The target is the head-tail adaptor protein from Bacilli.

Target sequence: MGKRAPVNRKNKPIQFVKVELKKDEYGDRVPTDISIFDCWSEFFSQSLATKTSTIGTIYENTVFFNIDEHHRRRVDPSHKIIFDNERYEILDIDYRPTEHDVRITAKLVK

Starting minibinder sequence: NLFDEDEEEEDLIVYNMLYQTQYMLNRAKQELQEGESSPEAAAEKVKIIIKFLEKNKKKAPERNRASFERLIQKAQDFLRQIQ

All structures and outcomes here are computed, not measured, with each effect coming from a comparison of predicted interfaces.

## Trial 1

In the binder, methionine 17 goes to leucine and phenylalanine 52 to tyrosine. Met17, in helix 1, grazes the target's Asp38 and Trp40, while Phe52, in helix 2, packs against its Asp38, Cys39 and Trp40 strand.

The variant is a poorer predicted binder than the starting design and has no reliable pose. Tyrosine's hydroxyl may suit this packing site badly, though either mutation could be responsible.

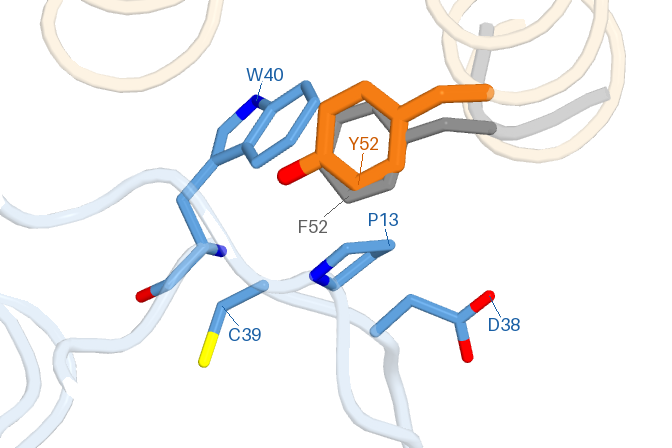
Phenylalanine 52 to tyrosine, with the old side chain gray, the new one orange, and target Pro13, Asp38, Cys39 and Trp40 blue. Here and below, any dashes link polar atoms that lie close in one sampled model; the description keeps to bonds found in a majority of the models.

## Trial 2

Glutamate 9 goes to lysine and lysine 59 to tyrosine. Glu9 forms a salt bridge with target Arg73, and Lys59 hydrogen-bonds to target Ser35.

This pair gives a poorer predicted binder, which the model cannot place with confidence. Reversing the charge beside Arg73 may turn attraction into repulsion.

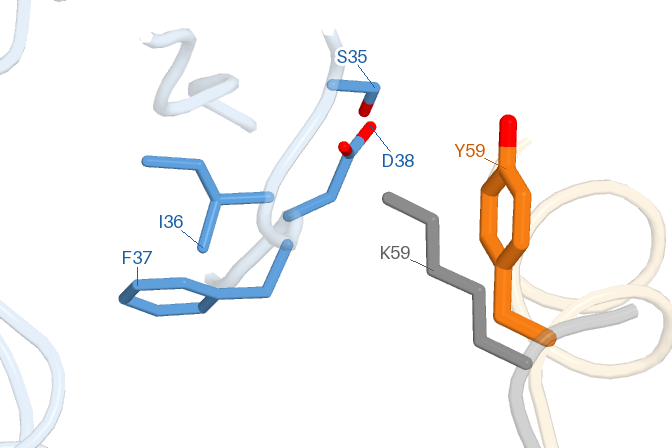
Lysine 59 to tyrosine, with target Ser35 through Asp38.

## Trial 3

Phenylalanine 52 and lysine 59 both go to leucine. They contact the target's Asp38 to Trp40 stretch and Ser35, respectively.

Predicted binding is about the same, so the starting design remains the running best. Leu52 keeps all three packing partners, suggesting that a nonpolar side chain suffices without a ring, and Leu59 rests on target Phe37. Elsewhere, binder Met17 reaches target Cys39 and binder Asn56 bonds to the target's Asp38 backbone, but binder Ile48 loses Trp40.

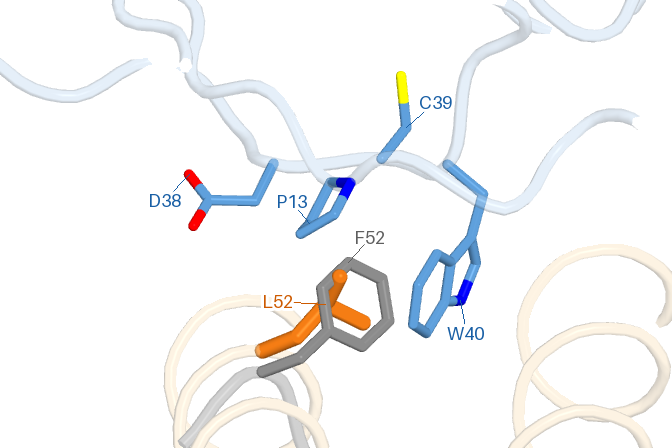
Phenylalanine 52 to leucine, with target Pro13, Asp38, Cys39 and Trp40.

## Trial 4

The mutations are glutamine 20 to glutamate, tyrosine 23 to lysine, isoleucine 49 to methionine and asparagine 56 to tyrosine. On the target, Gln20 packs against Asn8 and Trp40 and hydrogen-bonds to the Lys10 backbone. Tyr23 lies against Asn8, Ile49 meets Trp40, and Asn56 brushes Asp38.

The result is a poorer predicted binder with an uncertain pose. A negative charge near target Trp40 and Asp68 may be costly, but the four effects cannot be separated.

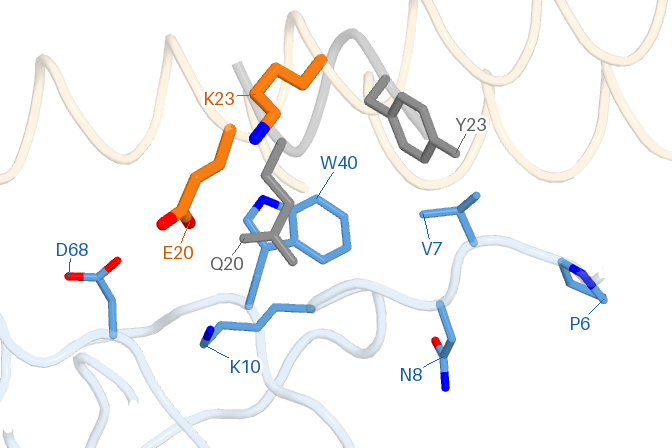
Glutamine 20 to glutamate and tyrosine 23 to lysine, with target Asn8, Lys10, Trp40 and Asp68.

## Trial 5

Tyrosine 23, which lies against target Asn8, goes to serine. Lysine 59, bonded to target Ser35, goes to asparagine.

This is a better predicted binder, and both mutations carry forward. Ser23 only skims the target's Ala5 and Pro6, and Asn59 its Ser35 and Ile36, while binder Gln30 gains a hydrogen bond to the Ala5 backbone. Removing the bulky ring may let the target's N-terminal stretch settle along helix 1.

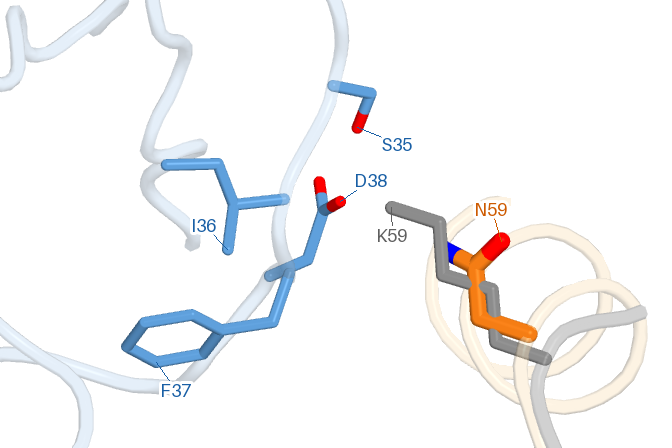
Lysine 59 to asparagine, with target Ser35 through Asp38.

## Trial 6

Isoleucine 13 goes to tyrosine and glutamine 20 to methionine. Ile13 packs against His70 and Arg74 in a target helix, and Gln20 now only grazes target Asn8 and Trp40.

The design is a far poorer predicted binder than the running best, and no dependable pose emerges. A large, rigid ring may not fit where isoleucine sits, although Met20 could contribute.

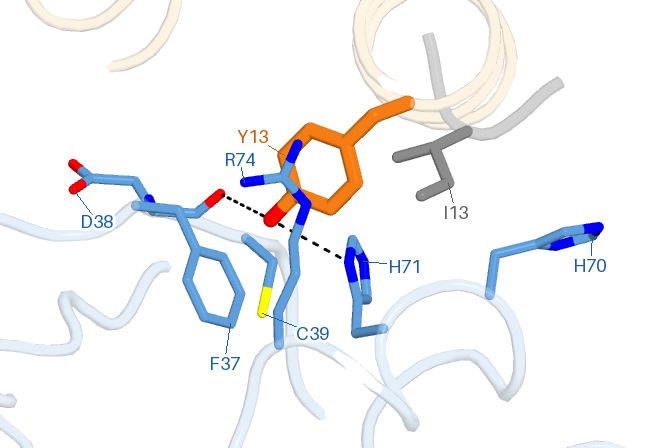
Isoleucine 13 to tyrosine, with target His70, His71 and Arg74.

## Trial 7

Asparagine 26 goes to serine and lysine 55 to glutamate. Asn26 has no steady target contact, whereas Lys55 lies against target Asp38 and forms a salt bridge with it.

Together they make a much poorer predicted binder that cannot be placed reliably. The likelier cause is Glu55, which would put two negative charges side by side.

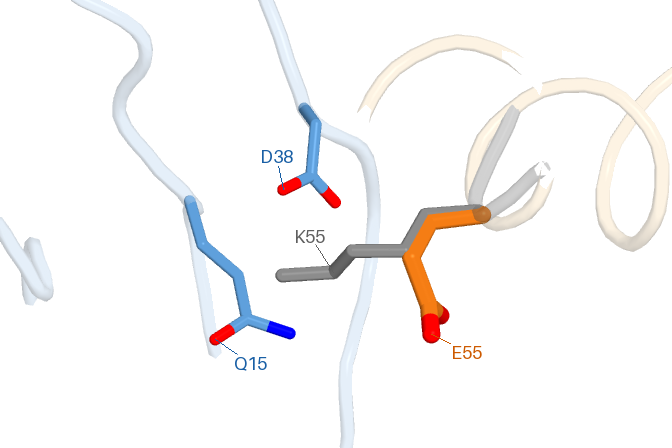
Lysine 55 to glutamate, laid onto the earlier design's pose, with target Gln15 and Asp38.

## Trial 8

Glutamate 36 goes to arginine and phenylalanine 52 to tyrosine. Glu36, in a binder loop, pairs with target Arg4, and Phe52 covers target Asp38 to Trp40.

A far poorer predicted binder results, without a trustworthy pose. Arg36 could repel Arg4, and Tyr52 again brings a hydroxyl to a site that accepts nonpolar side chains.

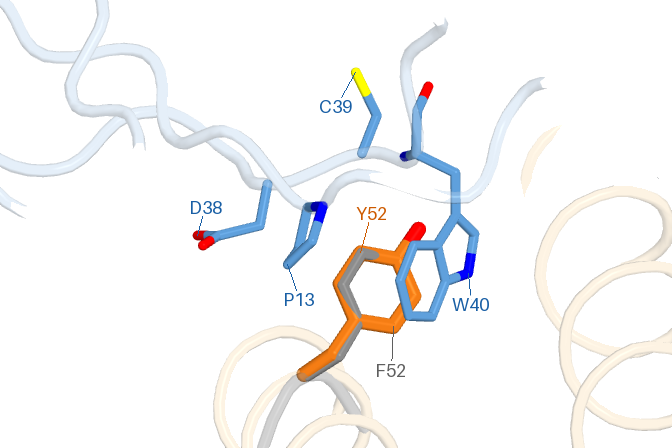
Phenylalanine 52 to tyrosine, laid onto the earlier design's pose, with target Pro13 and Asp38 through Trp40.

## Trial 9

In helix 1, asparagine 16 goes to serine, glutamine 20 to asparagine, glutamine 30 to arginine and glutamate 34 to asparagine. On the target, Asn16 hydrogen-bonds to His70, and Gln20 brushes Asn8 and Trp40. Gln30 bonds to the Lys3 and Ala5 backbone and rests on Arg4, Glu34's salt-bridge partner.

The variant is a poorer predicted binder. Ser16 bonds to target Asp68 instead, Asn20 makes only light contacts, and Arg30 and Asn34 make no steady ones. Losing both holds on the target's N-terminus may explain the drop.

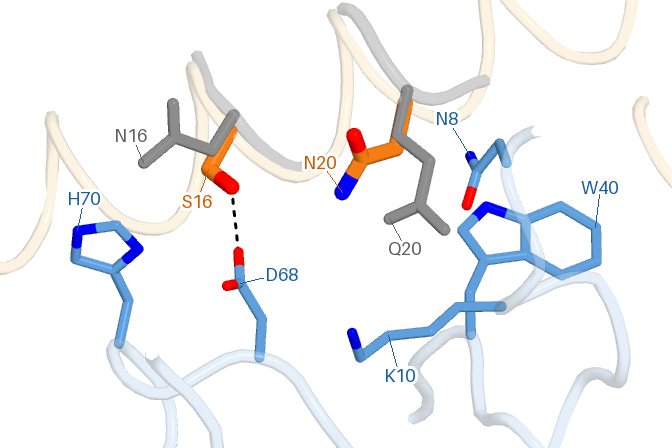
Glutamine 20 to asparagine and asparagine 16 to serine, with target Asn8, Trp40, Asp68 and His70.

## Trial 10

Glutamine 20, lightly touching target Asn8 and Trp40, goes to asparagine, and arginine 27 goes to methionine. Arg27 bonds to the target's Ala5 backbone but sits near the like charge of Arg4.

The predicted binder is neither better nor poorer, and the running best stands. Asn20 hydrogen-bonds to target Asn8 and Asp68, Met27 packs against target Val7 and Asn8, and binder Met24 also reaches Asn8. These gains may simply offset the lost backbone bond.

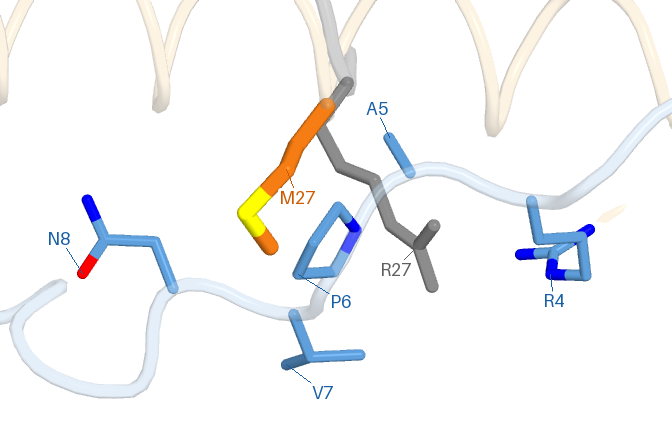
Arginine 27 to methionine, with target Arg4 through Asn8.

## Trial 11

Isoleucine 13, against target His70 and Arg74, goes to arginine. Glutamine 30, which holds the target's Lys3 to Ala5 stretch, goes to tyrosine.

This makes a poorer predicted binder. Arg13 keeps both partners and adds target His71, but brings a positive charge close to Arg74. Tyr30 packs against target Arg4 and Ala5 without the backbone bonds. Repulsion and lost bonds may outweigh the added packing.

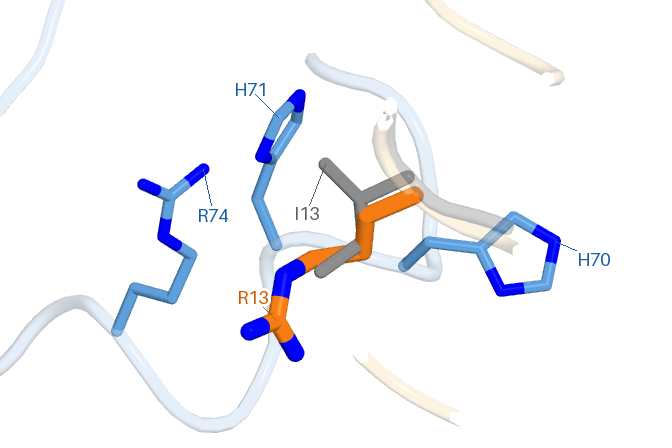
Isoleucine 13 to arginine, with target His70, His71 and Arg74.

## Trial 12

Glutamate 34, paired with target Arg4, goes to aspartate. Phenylalanine 52, on target Asp38 to Trp40, goes to tyrosine.

The outcome is a far poorer predicted binder with no settled pose. Asp34 is shorter but keeps its charge, so suspicion falls on Tyr52, now seen in three poorer designs, though never alone.

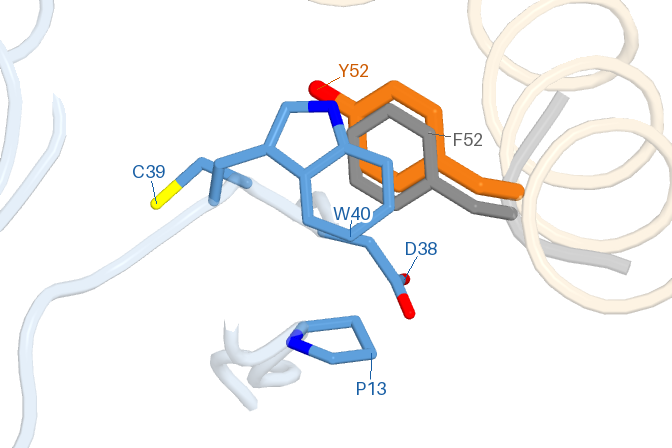
Phenylalanine 52 to tyrosine, with target Pro13, Asp38, Cys39 and Trp40.

## Trial 13

Arginine 27 goes to glutamate and glutamine 30 to arginine. Both original residues bond to the target's Ala5 backbone near Arg4, and Gln30 also bonds to the Lys3 backbone.

Predicted binding hardly changes, and neither mutation is kept. Glu27 skims target Val7, and Arg30 has no lasting contact. Either those backbone bonds matter little, or relief of the repulsion between Arg27 and Arg4 compensates.

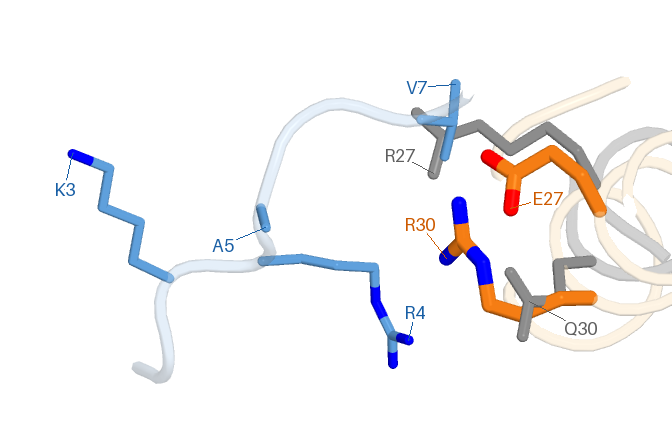
Arginine 27 to glutamate and glutamine 30 to arginine, with target Lys3, Arg4, Ala5 and Val7.

## Trial 14

Asparagine 16, hydrogen-bonded to target His70, goes to valine. Isoleucine 49, against target Trp40, goes to methionine.

The pair yields a better predicted binder and becomes the running best. Val16 packs against target Asp68 and His70, Met49 only brushes Trp40, and binder Met24 gains target Asn8. Nonpolar packing at 16 may be worth more than an exposed hydrogen bond, though the credit cannot be assigned.

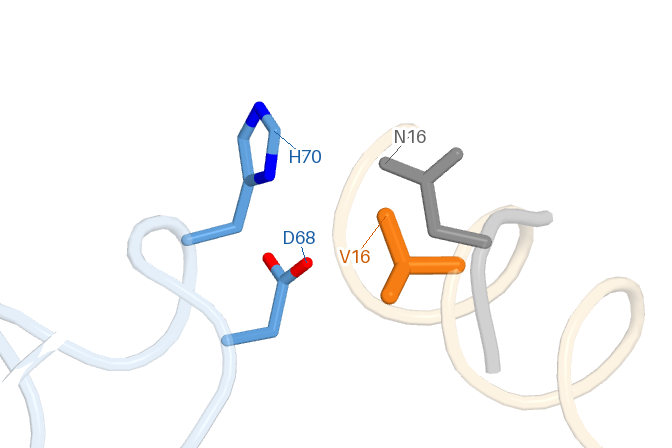
Asparagine 16 to valine, with target Asp68 and His70.

## Trial 15

Methionine 17, now against target His71, goes to leucine. Serine 67, in helix 3 with no steady target contact, goes to glycine.

This too is a better predicted binder, and both mutations stay. Leu17 packs against target Cys39, where its branched shape may fit more snugly, and Gly67 remains out of contact. Leucine's acceptance here points further toward Tyr52 as the problem in trial 1.

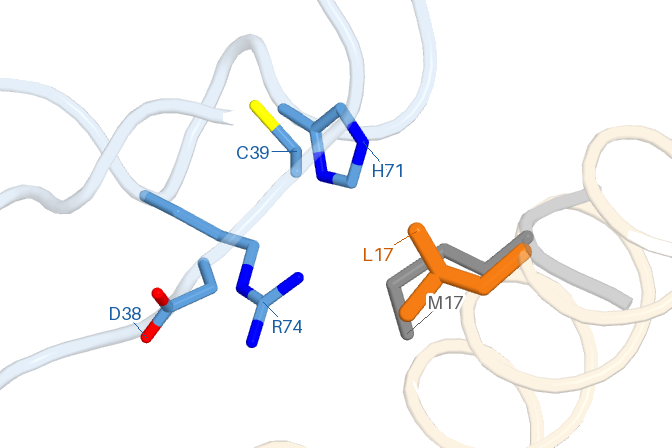
Methionine 17 to leucine, with target Asp38, Cys39, His71 and Arg74.

## Trial 16

Asparagine 26 goes to aspartate, arginine 27 to glutamate, glutamate 36 to serine and lysine 58 to alanine. Arg27 packs against and bonds to target Ala5, close to Arg4, which pairs with Glu36. Asn26 and Lys58 have no steady target contact.

The combination is a better predicted binder, and all four carry forward. Glu27 rests on target Val7, while the other three make no lasting contact. A more negative helix 1 may suit the target's basic N-terminus, but Glu27 brought no gain alongside Arg30 in trial 13, and the contacts leave the cause open.

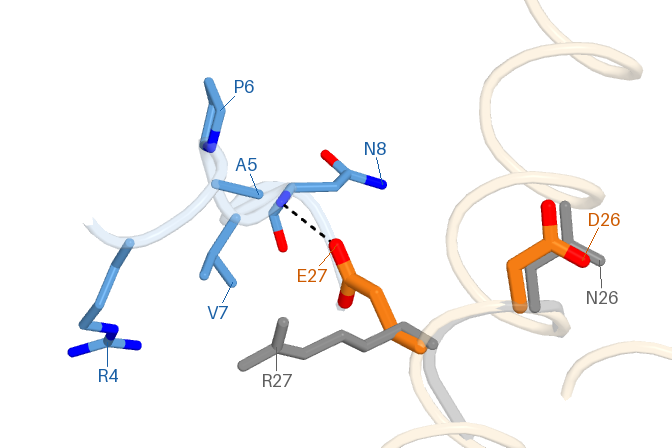
Arginine 27 to glutamate and asparagine 26 to aspartate, with target Arg4 through Asn8.

## Trial 17

Leucine 17, against target Cys39, goes to tyrosine. Lysine 55, paired with target Asp38, goes to glutamate.

The variant is a much poorer predicted binder, and its placement is unresolved. Glu55 probably repels Asp38, as suspected in trial 7, and Tyr17 may be too bulky.

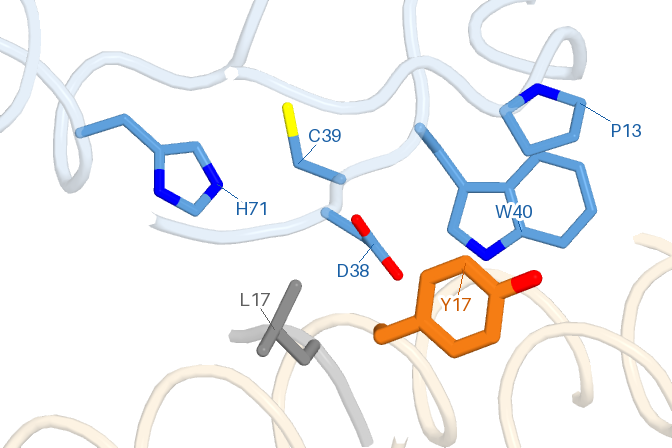
Leucine 17 to tyrosine, with target Asp38, Cys39, Trp40 and His71.

## Trial 18

Leucine 12 goes to histidine and valine 16 to aspartate. Both original side chains pack against target His70, and Val16 also meets target Asp68.

These mutations produce a far poorer predicted binder. His12 loses steady contact, and Asp16 hydrogen-bonds to His70. That bond probably cannot repay the lost nonpolar packing and the negative charge near Asp68.

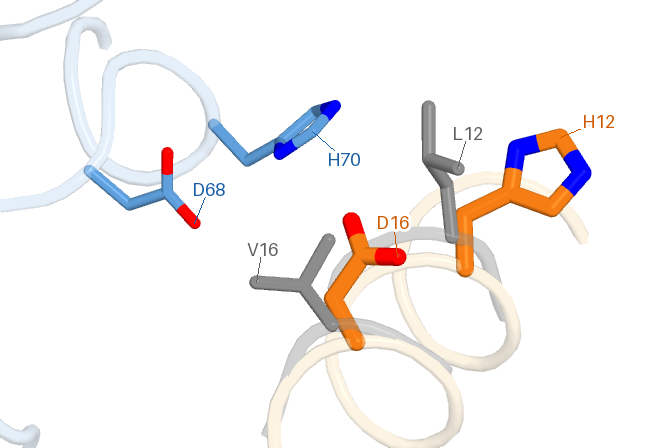
Valine 16 to aspartate and leucine 12 to histidine, with target Asp68 and His70.

## The overall best design

The design from trial 16 is the overall best, a far better predicted binder than the start, with a confidently modelled interface. It carries the mutations from trials 5, 14, 15 and 16.

Final sequence: NLFDEDEEEEDLIVYVLLYQTQSMLDEAKQELQEGSSSPEAAAEKVKIMIKFLEKNKANAPERNRAGFERLIQKAQDFLRQIQ

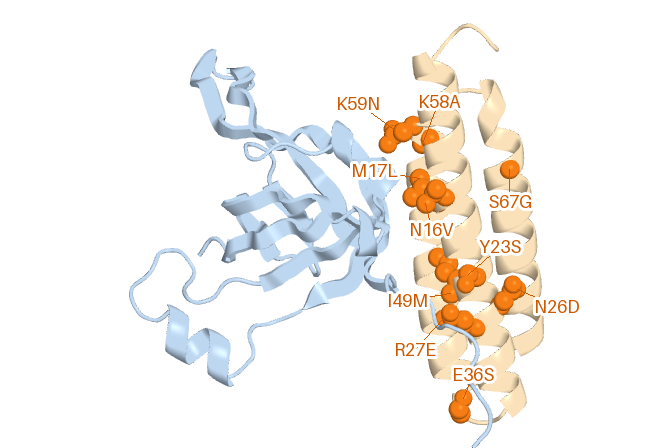
The final complex, with the target pale blue, the binder pale orange and side chains that differ from the start as orange spheres.

## What this target wants

The predictions favor nonpolar packing on two target patches. Around the target's Cys39 and Trp40, the binder supplies Leu17, Met24, Ile48, Met49 and Phe52, with Gln20 also packing and Thr21 hydrogen-bonding to Trp40. Leucine appears tolerated at 52. Around the target's Asp68, His70 and Arg74, the binder supplies the aliphatic Leu12, Ile13 and Val16.

The predictions also favor a positive charge at binder position 55, facing target Asp38. Near the target's N-terminus, the best design has a small Ser23 and an acidic Glu27, and several salt bridges and backbone bonds there seem dispensable.

Substitutions to avoid, judging from their presence in poorer predicted binders, are tyrosine at binder positions 13, 17 or 52, histidine at 12, and like charges facing the target: arginine at 13, aspartate at 16 and glutamate at 55. None was tried alone, so the evidence is strongest for Tyr52 and Glu55, which recur with different partners.